Antibody mutations at the surface of a Brevundimonas DUF4440 protein

The surface covered by the starting antibody Fv includes a loop leading into a strand, a neighboring helix, and parts of the N-terminal region of the target, a DUF4440 domain-containing protein from Brevundimonas. Nothing here is measured: the structures are predictions, and each effect comes from comparing modelled interfaces.

Target sequence: MSLAALTAVALLAAPPELQAAPFPTPPQALPAPATAGQCRPDPASAETPEALARRFHDIAFQQDIEAMAALLAPGAVLLNAHDDFRMSDTDFLSLLGVGRAGRTEIVQTLTSGAAAVLRERTATGGEILLVVQTDGGCVTGVTSFYD

Starting Fv: VH: EVQLQESGPSLVKPSQTLSLTCSVTGDSIDIGALSWIRKFPGNKLEYMGYIKKDGSAYYHPSLKSRISITRDTSKNQHYLQLSSVTTEDTATYYCANINGEYWGEGTLVTVSA VL: DIVLTQSPATLSVTPGDSVSLSCRASQSVDVFLHWYQQKSHESPRLLIKYFYILVSGIPSRFSGSGSGTDFTLSINSVETEDFGMYFCQQAFQHPRTFGGGTKLEIK

Here is the predicted structure of the unmutated complex.
Amino acid sequence: MSLAALTAVALLAAPPELQAAPFPTPPQALPAPATAGQCRPDPASAETPEALARRFHDIAFQQDIEAMAALLAPGAVLLNAHDDFRMSDTDFLSLLGVGRAGRTEIVQTLTSGAAAVLRERTATGGEILLVVQTDGGCVTGVTSFYD
Amino acid sequence: EVQLQESGPSLVKPSQTLSLTCSVTGDSIDIGALSWIRKFPGNKLEYMGYIKKDGSAYYHPSLKSRISITRDTSKNQHYLQLSSVTTEDTATYYCANINGEYWGEGTLVTVSA
Amino acid sequence: DIVLTQSPATLSVTPGDSVSLSCRASQSVDVFLHWYQQKSHESPRLLIKYFYILVSGIPSRFSGSGSGTDFTLSINSVETEDFGMYFCQQAFQHPRTFGGGTKLEIK
Repeated sequence: MSLAALTAVALLAAPPELQAAPFPTPPQALPAPATAGQCRPDPASAETPEALARRFHDIAFQQDIEAMAALLAPGAVLLNAHDDFRMSDTDFLSLLGVGRAGRTEIVQTLTSGAAAVLRERTATGGEILLVVQTDGGCVTGVTSFYD
Repeated sequence: EVQLQESGPSLVKPSQTLSLTCSVTGDSIDIGALSWIRKFPGNKLEYMGYIKKDGSAYYHPSLKSRISITRDTSKNQHYLQLSSVTTEDTATYYCANINGEYWGEGTLVTVSA
Repeated sequence: DIVLTQSPATLSVTPGDSVSLSCRASQSVDVFLHWYQQKSHESPRLLIKYFYILVSGIPSRFSGSGSGTDFTLSINSVETEDFGMYFCQQAFQHPRTFGGGTKLEIK
């Protein structure tokens, strides 16, 4: 089993019944240039880590690159903790535009300080744990665990 | 800048254990897991395995009975041991980070009687 | 194991030509397909990650495309420094595997 298949990017893969068209690969229809995270931490932000984590989850499913860039701090890291796989904010945003989103169900949330943890269930019954690090209304990192 | 360098013997006799070291130097950039990859004569590449930062390792199933990947974090060194080698293990051995961003220069190991 | 079949095995071209190198996977590897270049007496160099993302510092004449099982590395206007071996690699499933390579050589 490939551990890379269960990264944060793999959370965007749709189940067969929800899939749209294949990845767009025409030579002239290249994906938009890479975008970096644009969120600037604001100590006055009232948005909770749980609210930010739920927005991350929803925006990832919607594949909304602009909304995700507005949520991620510059240099945010997406990590698969199982095999230490790392993805930059720019790589994640580039792949968000071409991947397919599979909706997961959030079955449990926990918070600790500036972090929130989402326990998610896939359509096939698999479970994923996302640890979302936040600062001042921005997501600064996401670490995925899977079984 | 991060640099990787393989070292070890260039000639190993059949049935012996091949032992290589990968030295990691440079900035404290987090490179993730460290991999060993080998290139056979004829340009075939094989991904042998990797060691995570927590010290656990993954091995290619065909090598699992004779491979060991370990590390010494105090020396920033990673080690490959391949036991019971044959002439079919003759290859150039590389260490690389798991994302493939940094590679050592490679070291040719010949297994010959 | 996921088998990656690269074609052609050898491409003989003149500098200035545009070329495409194919990599076909025996099953879907999603977006987890990477391209490496290896010149004689050098280590592999990552060119393209996640099938289409150009690595920083790689010339823009290189591009990647594909879907799930069928991937292409394209080089617009080949330069003399581009000759060498090209490998695709999947990171979707263990064991991670490489294609057999395409040799790009001067005609």

Binder residues are marked HC (heavy chain) or LC (light chain) and numbered sequentially along each chain. Each design is made from the running best, initially the starting Fv, and compared with it.

Design 1. The mutation is I to N at position 53 of the LC, in CDR-L2, where isoleucine rests against S94 and L95 of the target helix. Predicted affinity is far lower, and the mutation is dropped. The model can no longer place the antibody reliably. A polar amide is probably a poor substitute for a branched hydrocarbon beside the target's leucine.

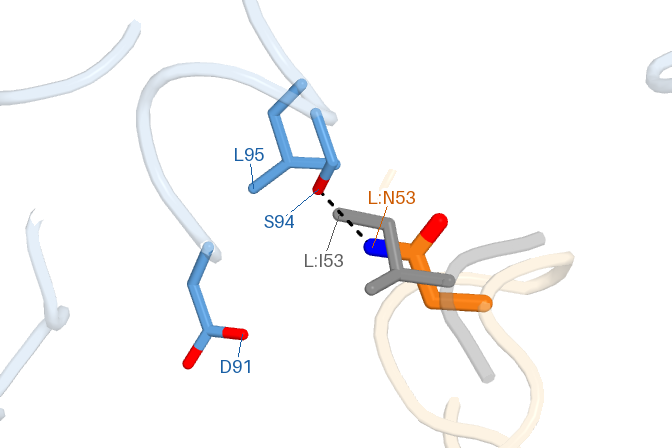
LC I to N at position 53 near target D91, S94 and L95, with the old side chain gray, the new one orange and target residues blue. Here and below, any dashes link polar atoms that lie close in one sampled model; the text counts only contacts that most of the models share.

Design 2. Three HC mutations come together: L to G at position 34, K to T at position 53, and N to Q at position 99. HC L34 has no persistent target contact. HC K53 lies against target D84, hydrogen-bonds to it through its own backbone, and sits near the like charge of target R86. HC N99 hydrogen-bonds to the backbone of that arginine. Computed binding stays about level, and none is kept. HC T53 retains the backbone bond but loses the packing and the charge repulsion, HC Q99 bonds to the target D84 backbone instead, and HC G34 makes no lasting contact. Gains and losses may cancel, but they cannot be separated here.

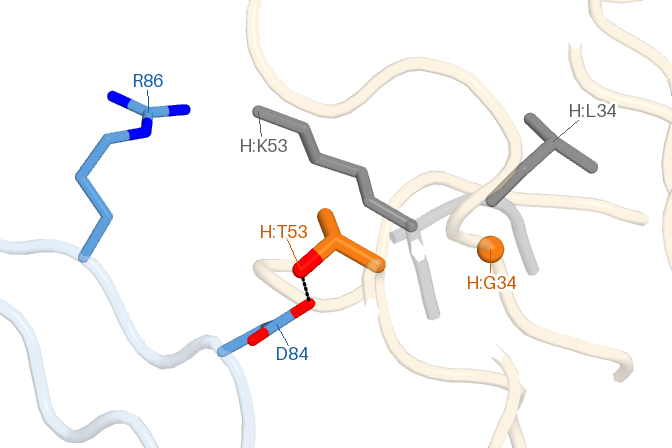
HC K to T at position 53 and L to G at position 34, shown with target D84 and R86.

Design 3. In CDR-H1, the mutation is G to Q at position 32 of the HC, where glycine only grazes target D84 and R86. The calculation shows no real preference, so glycine stays. The glutamine finds no stable partner, while HC K52 and HC K53 lose their packing against target D83 and D84, respectively. Those particular contacts appear to be dispensable.

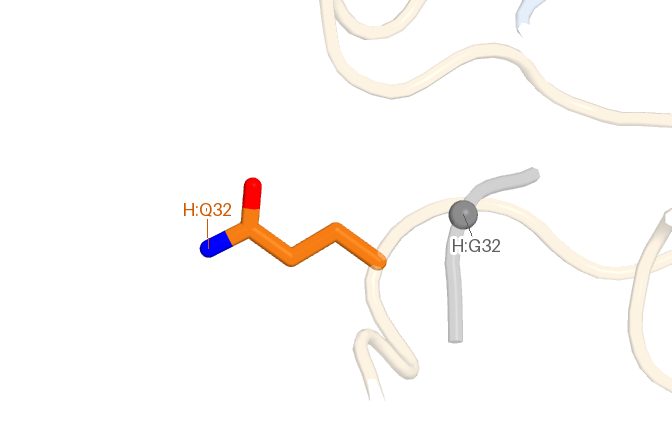
HC G to Q at position 32, with the old binder laid onto the new pose and no target residue close enough to draw.

Design 4. The mutation is F to I at position 92 of the LC, a CDR-L3 residue lying against target S2. Predicted affinity is essentially unchanged, and the running best stands. The isoleucine contacts target A4, and its backbone hydrogen-bonds to target S2 and to the backbones of target L3 and A4. Extra bonds to a chain end may be worth little, since such segments are often mobile.

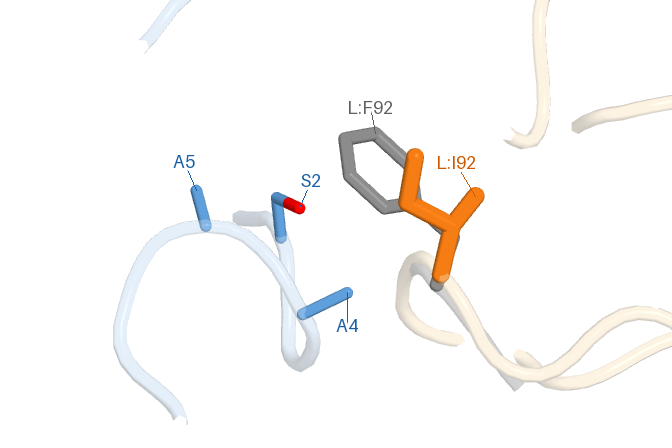
LC F to I at position 92, beside target S2, A4 and A5.

Design 5. Next comes Y to F at position 50 of the LC. This CDR-L2 tyrosine nestles against target F85, M87 and L95, a hydrophobic patch spanning strand and helix. The mutation is computed to be neutral and is not carried forward. Although the pose shifts, phenylalanine touches the same residues, suggesting that the ring matters and the hydroxyl adds little.

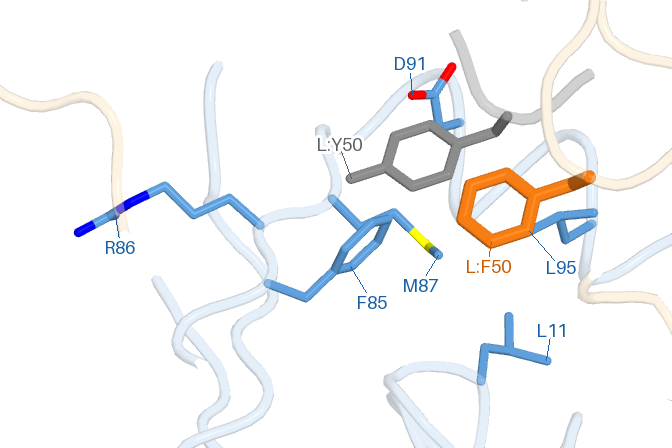
LC Y to F at position 50, with target residues including F85, M87 and L95.

Design 6. The mutation is Y to G at position 52 of the LC. This tyrosine, also in CDR-L2, leans on target S94 and V98 and hydrogen-bonds to the serine's backbone. Computed binding goes down, so tyrosine remains. The antibody moves: LC G52 brushes target P31, LC F51 and LC I53 settle against that proline, and LC K49 loses its packing on target D91. The new contacts apparently cannot replace the tyrosine's hold on the helix.

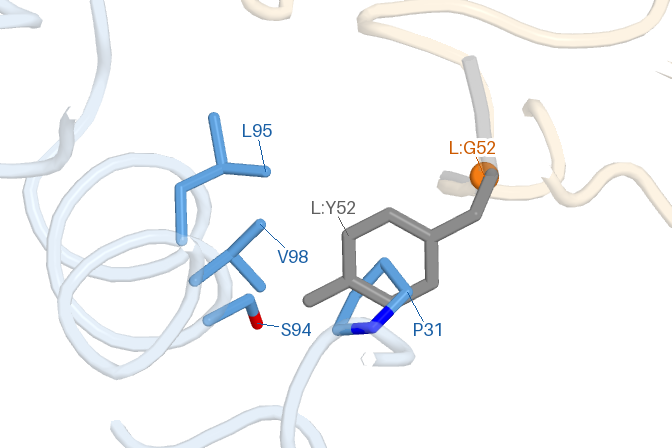
LC Y to G at position 52, shown with target P31, S94, L95 and V98.

Design 7. The same tyrosine, with its contacts to target S94 and V98, undergoes Y to D at position 52 of the LC. This is strongly disfavored by the calculation and is discarded. No trustworthy pose emerges. Like glycine, aspartate lacks the ring, and it may also force a charge against a largely nonpolar surface, which would explain the greater penalty.

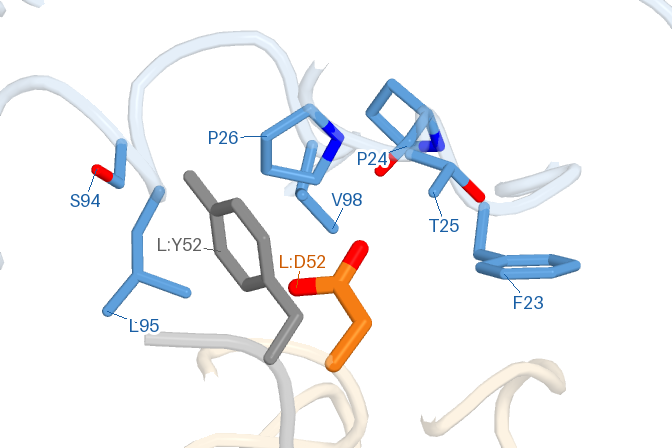
LC Y to D at position 52, with target residues including P26, S94, L95 and V98.

Design 8. The mutation is Y to K at position 50 of the LC, replacing the ring that meets target F85, M87 and L95. It is computed to be highly unfavorable and is set aside. The antibody's placement again becomes uncertain. Since phenylalanine is tolerated here, the likely trouble is exchanging a flat, nonpolar ring for a flexible, charged side chain.

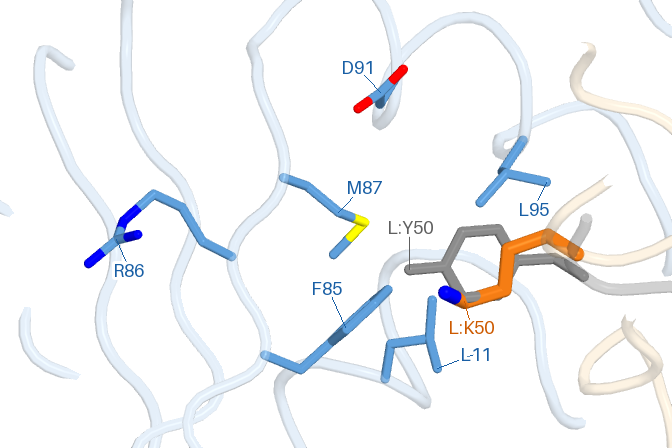
LC Y to K at position 50, near target F85, M87, D91 and L95.

Design 9. In CDR-L3, the mutation is A to P at position 91 of the LC, where alanine makes only glancing contact with target A4. Predicted affinity is higher, and this becomes the running best. The proline has no consistent target contact. In a shifted pose, HC Y50 gains contact with target D84, while HC K52 loses its hold on target H82 and D83 and HC K53 loses its backbone bond to target D84. These contacts do not explain the gain, though proline may restrain the loop in a useful shape.

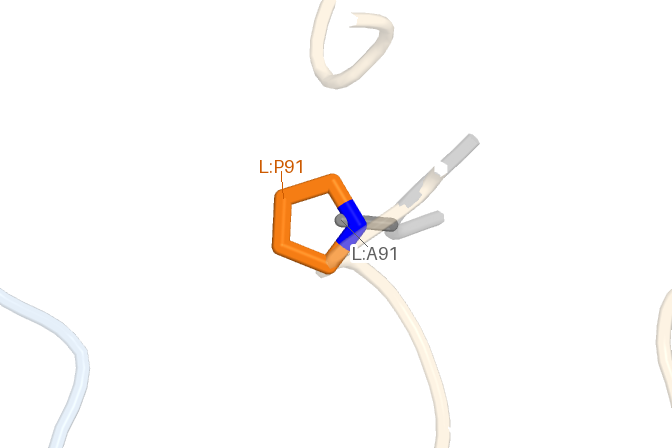
LC A to P at position 91, with no target residue near enough to be drawn.

Design 10. With LC P91 in place, the mutation is R to Y at position 96 of the LC, a CDR-L3 arginine that does not regularly touch the target. Computed binding goes up, and the tyrosine joins the running best. It hydrogen-bonds to target D83. As the pose adjusts, HC Y50 moves from target D84 to D83, HC D30 packs against target R86, HC K52 bonds to the target A81 backbone, and LC F32 loses contact with target F85. The more rigid side chain plausibly presents a donor to the aspartate that arginine, despite its complementary charge, does not deliver.

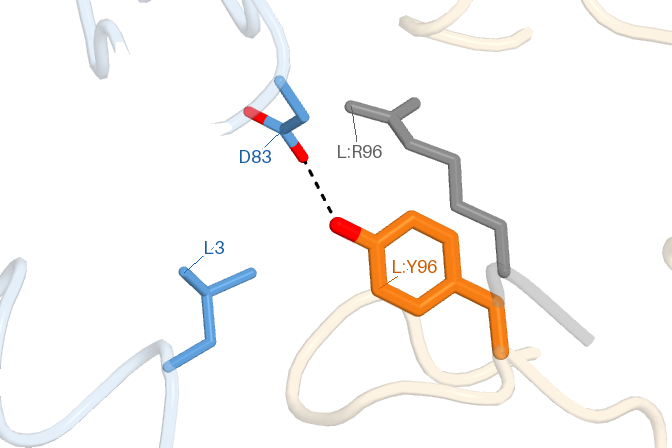
LC R to Y at position 96, shown with target L3 and D83.

Design 11. The mutation is I to E at position 29 of the HC, a CDR-H1 residue with no sustained target contact. Predicted affinity hardly moves, and isoleucine is retained. The glutamate also fails to engage the target, which probably explains the indifference.

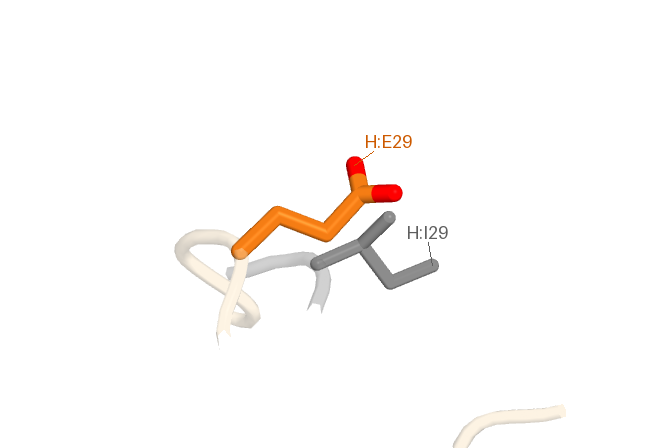
HC I to E at position 29, with no target residue within drawing range.

Design 12. Three tyrosines change: Y to V at position 50 of the HC, Y to F at position 50 of the LC, and Y to V at position 96 of the LC. HC Y50 packs against target D83, LC Y96 hydrogen-bonds to it, and LC Y50 now touches target D91 as well as the hydrophobic patch. The combination is disfavored by the calculation and is not kept. Neither valine reaches target D83, while LC F50 keeps the patch but loses target D91. HC D30 and HC K52 also lose contacts. Because the phenylalanine was neutral in design 5, the shortened side chains around target D83 are the likelier cause, though neither is tested alone.

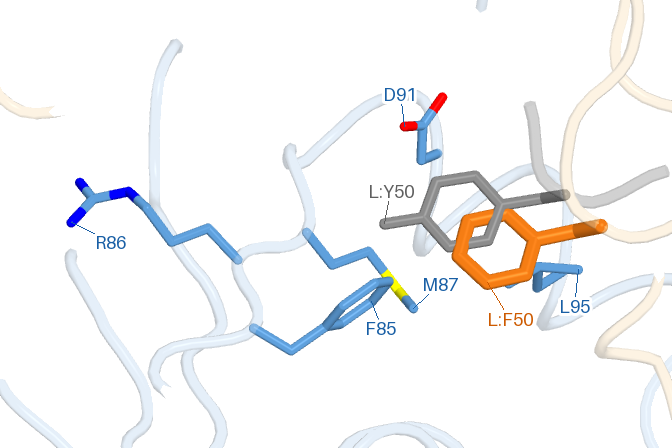
LC Y to F at position 50, with target F85, R86, M87, D91 and L95.

Design 13. The mutation is K to S at position 52 of the HC. In the running best, this CDR-H2 lysine hydrogen-bonds to the backbones of target A81 and H82 and lies along target D83 and D84. Predicted affinity is lower, so lysine stays. Serine only skims target H82 and D84, and LC H94 loses contact with target H82, although HC K53 gains packing against target D84. Serine is probably too short to reach the loop's carbonyls, and it offers no positive charge to this acidic stretch.

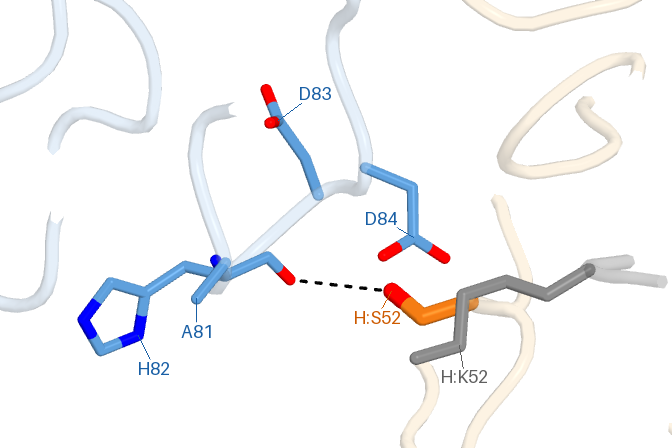
HC K to S at position 52, beside target A81, H82, D83 and D84.

Design 14. The mutations are A to S at position 33 of the HC, G to L at position 100 of the HC, and Y to W at position 96 of the LC. HC A33 lightly touches target D83 and D84, HC G100 has no regular contact, and LC Y96 hydrogen-bonds to target D83. The set is computed to be favorable, and all three enter the running best. In a shifted pose, LC W96 trades the hydrogen bond for packing against target D83 and F85. HC S33 grazes target D84 and HC L100 makes no steady contact, while HC I98 gains target D84 and LC H94 loses target H82. The broader ring may help, but no single mutation can be credited.

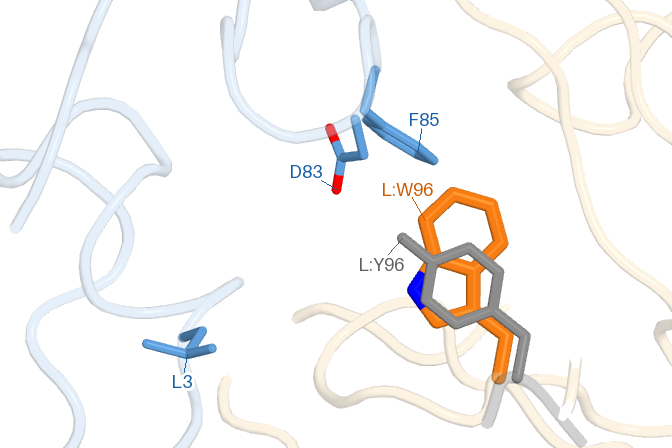
LC Y to W at position 96, shown with target L3, D83 and F85.

Design 14 is the best overall, with a confidently modelled interface and a predicted affinity far above that of the start. It differs from the starting Fv by HC S33, HC L100, LC P91 and LC W96.

Final Fv: VH: EVQLQESGPSLVKPSQTLSLTCSVTGDSIDIGSLSWIRKFPGNKLEYMGYIKKDGSAYYHPSLKSRISITRDTSKNQHYLQLSSVTTEDTATYYCANINLEYWGEGTLVTVSA VL: DIVLTQSPATLSVTPGDSVSLSCRASQSVDVFLHWYQQKSHESPRLLIKYFYILVSGIPSRFSGSGSGTDFTLSINSVETEDFGMYFCQQPFQHPWTFGGGTKLEIK

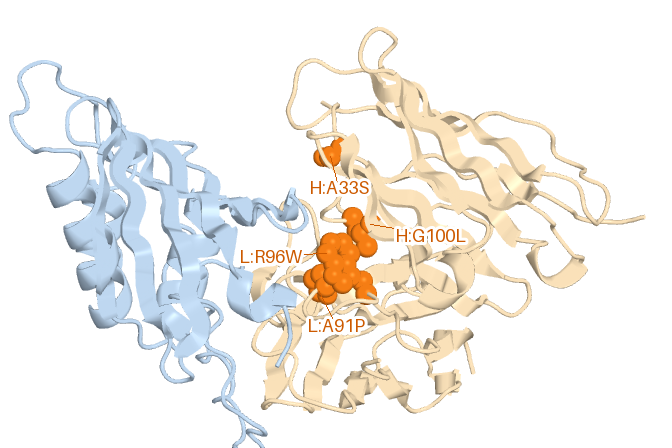
The whole final complex, with the target pale blue, the binder pale orange, and side chains that differ from the start as orange spheres.

Against the target's strand and helix, the predictions favor large, uncharged CDR-L2 side chains: an aromatic ring at LC 50 for target F85, M87 and L95, tyrosine at LC 52 for target S94 and V98, and a nonpolar residue such as isoleucine at LC 53. Around target A81 to F85, they favor a long, positive donor at HC 52 and a large aromatic at LC 96, supported by proline at LC 91. The modelled salt bridges from HC D30 to target R86 and from LC K49 to target D91 appear in both the starting and final complexes, though neither is tested. The calculations argue against charges at LC 50 or 52, a small polar residue at LC 53, removing the ring at LC 52, and shortening the side chains that reach the target's acidic loop.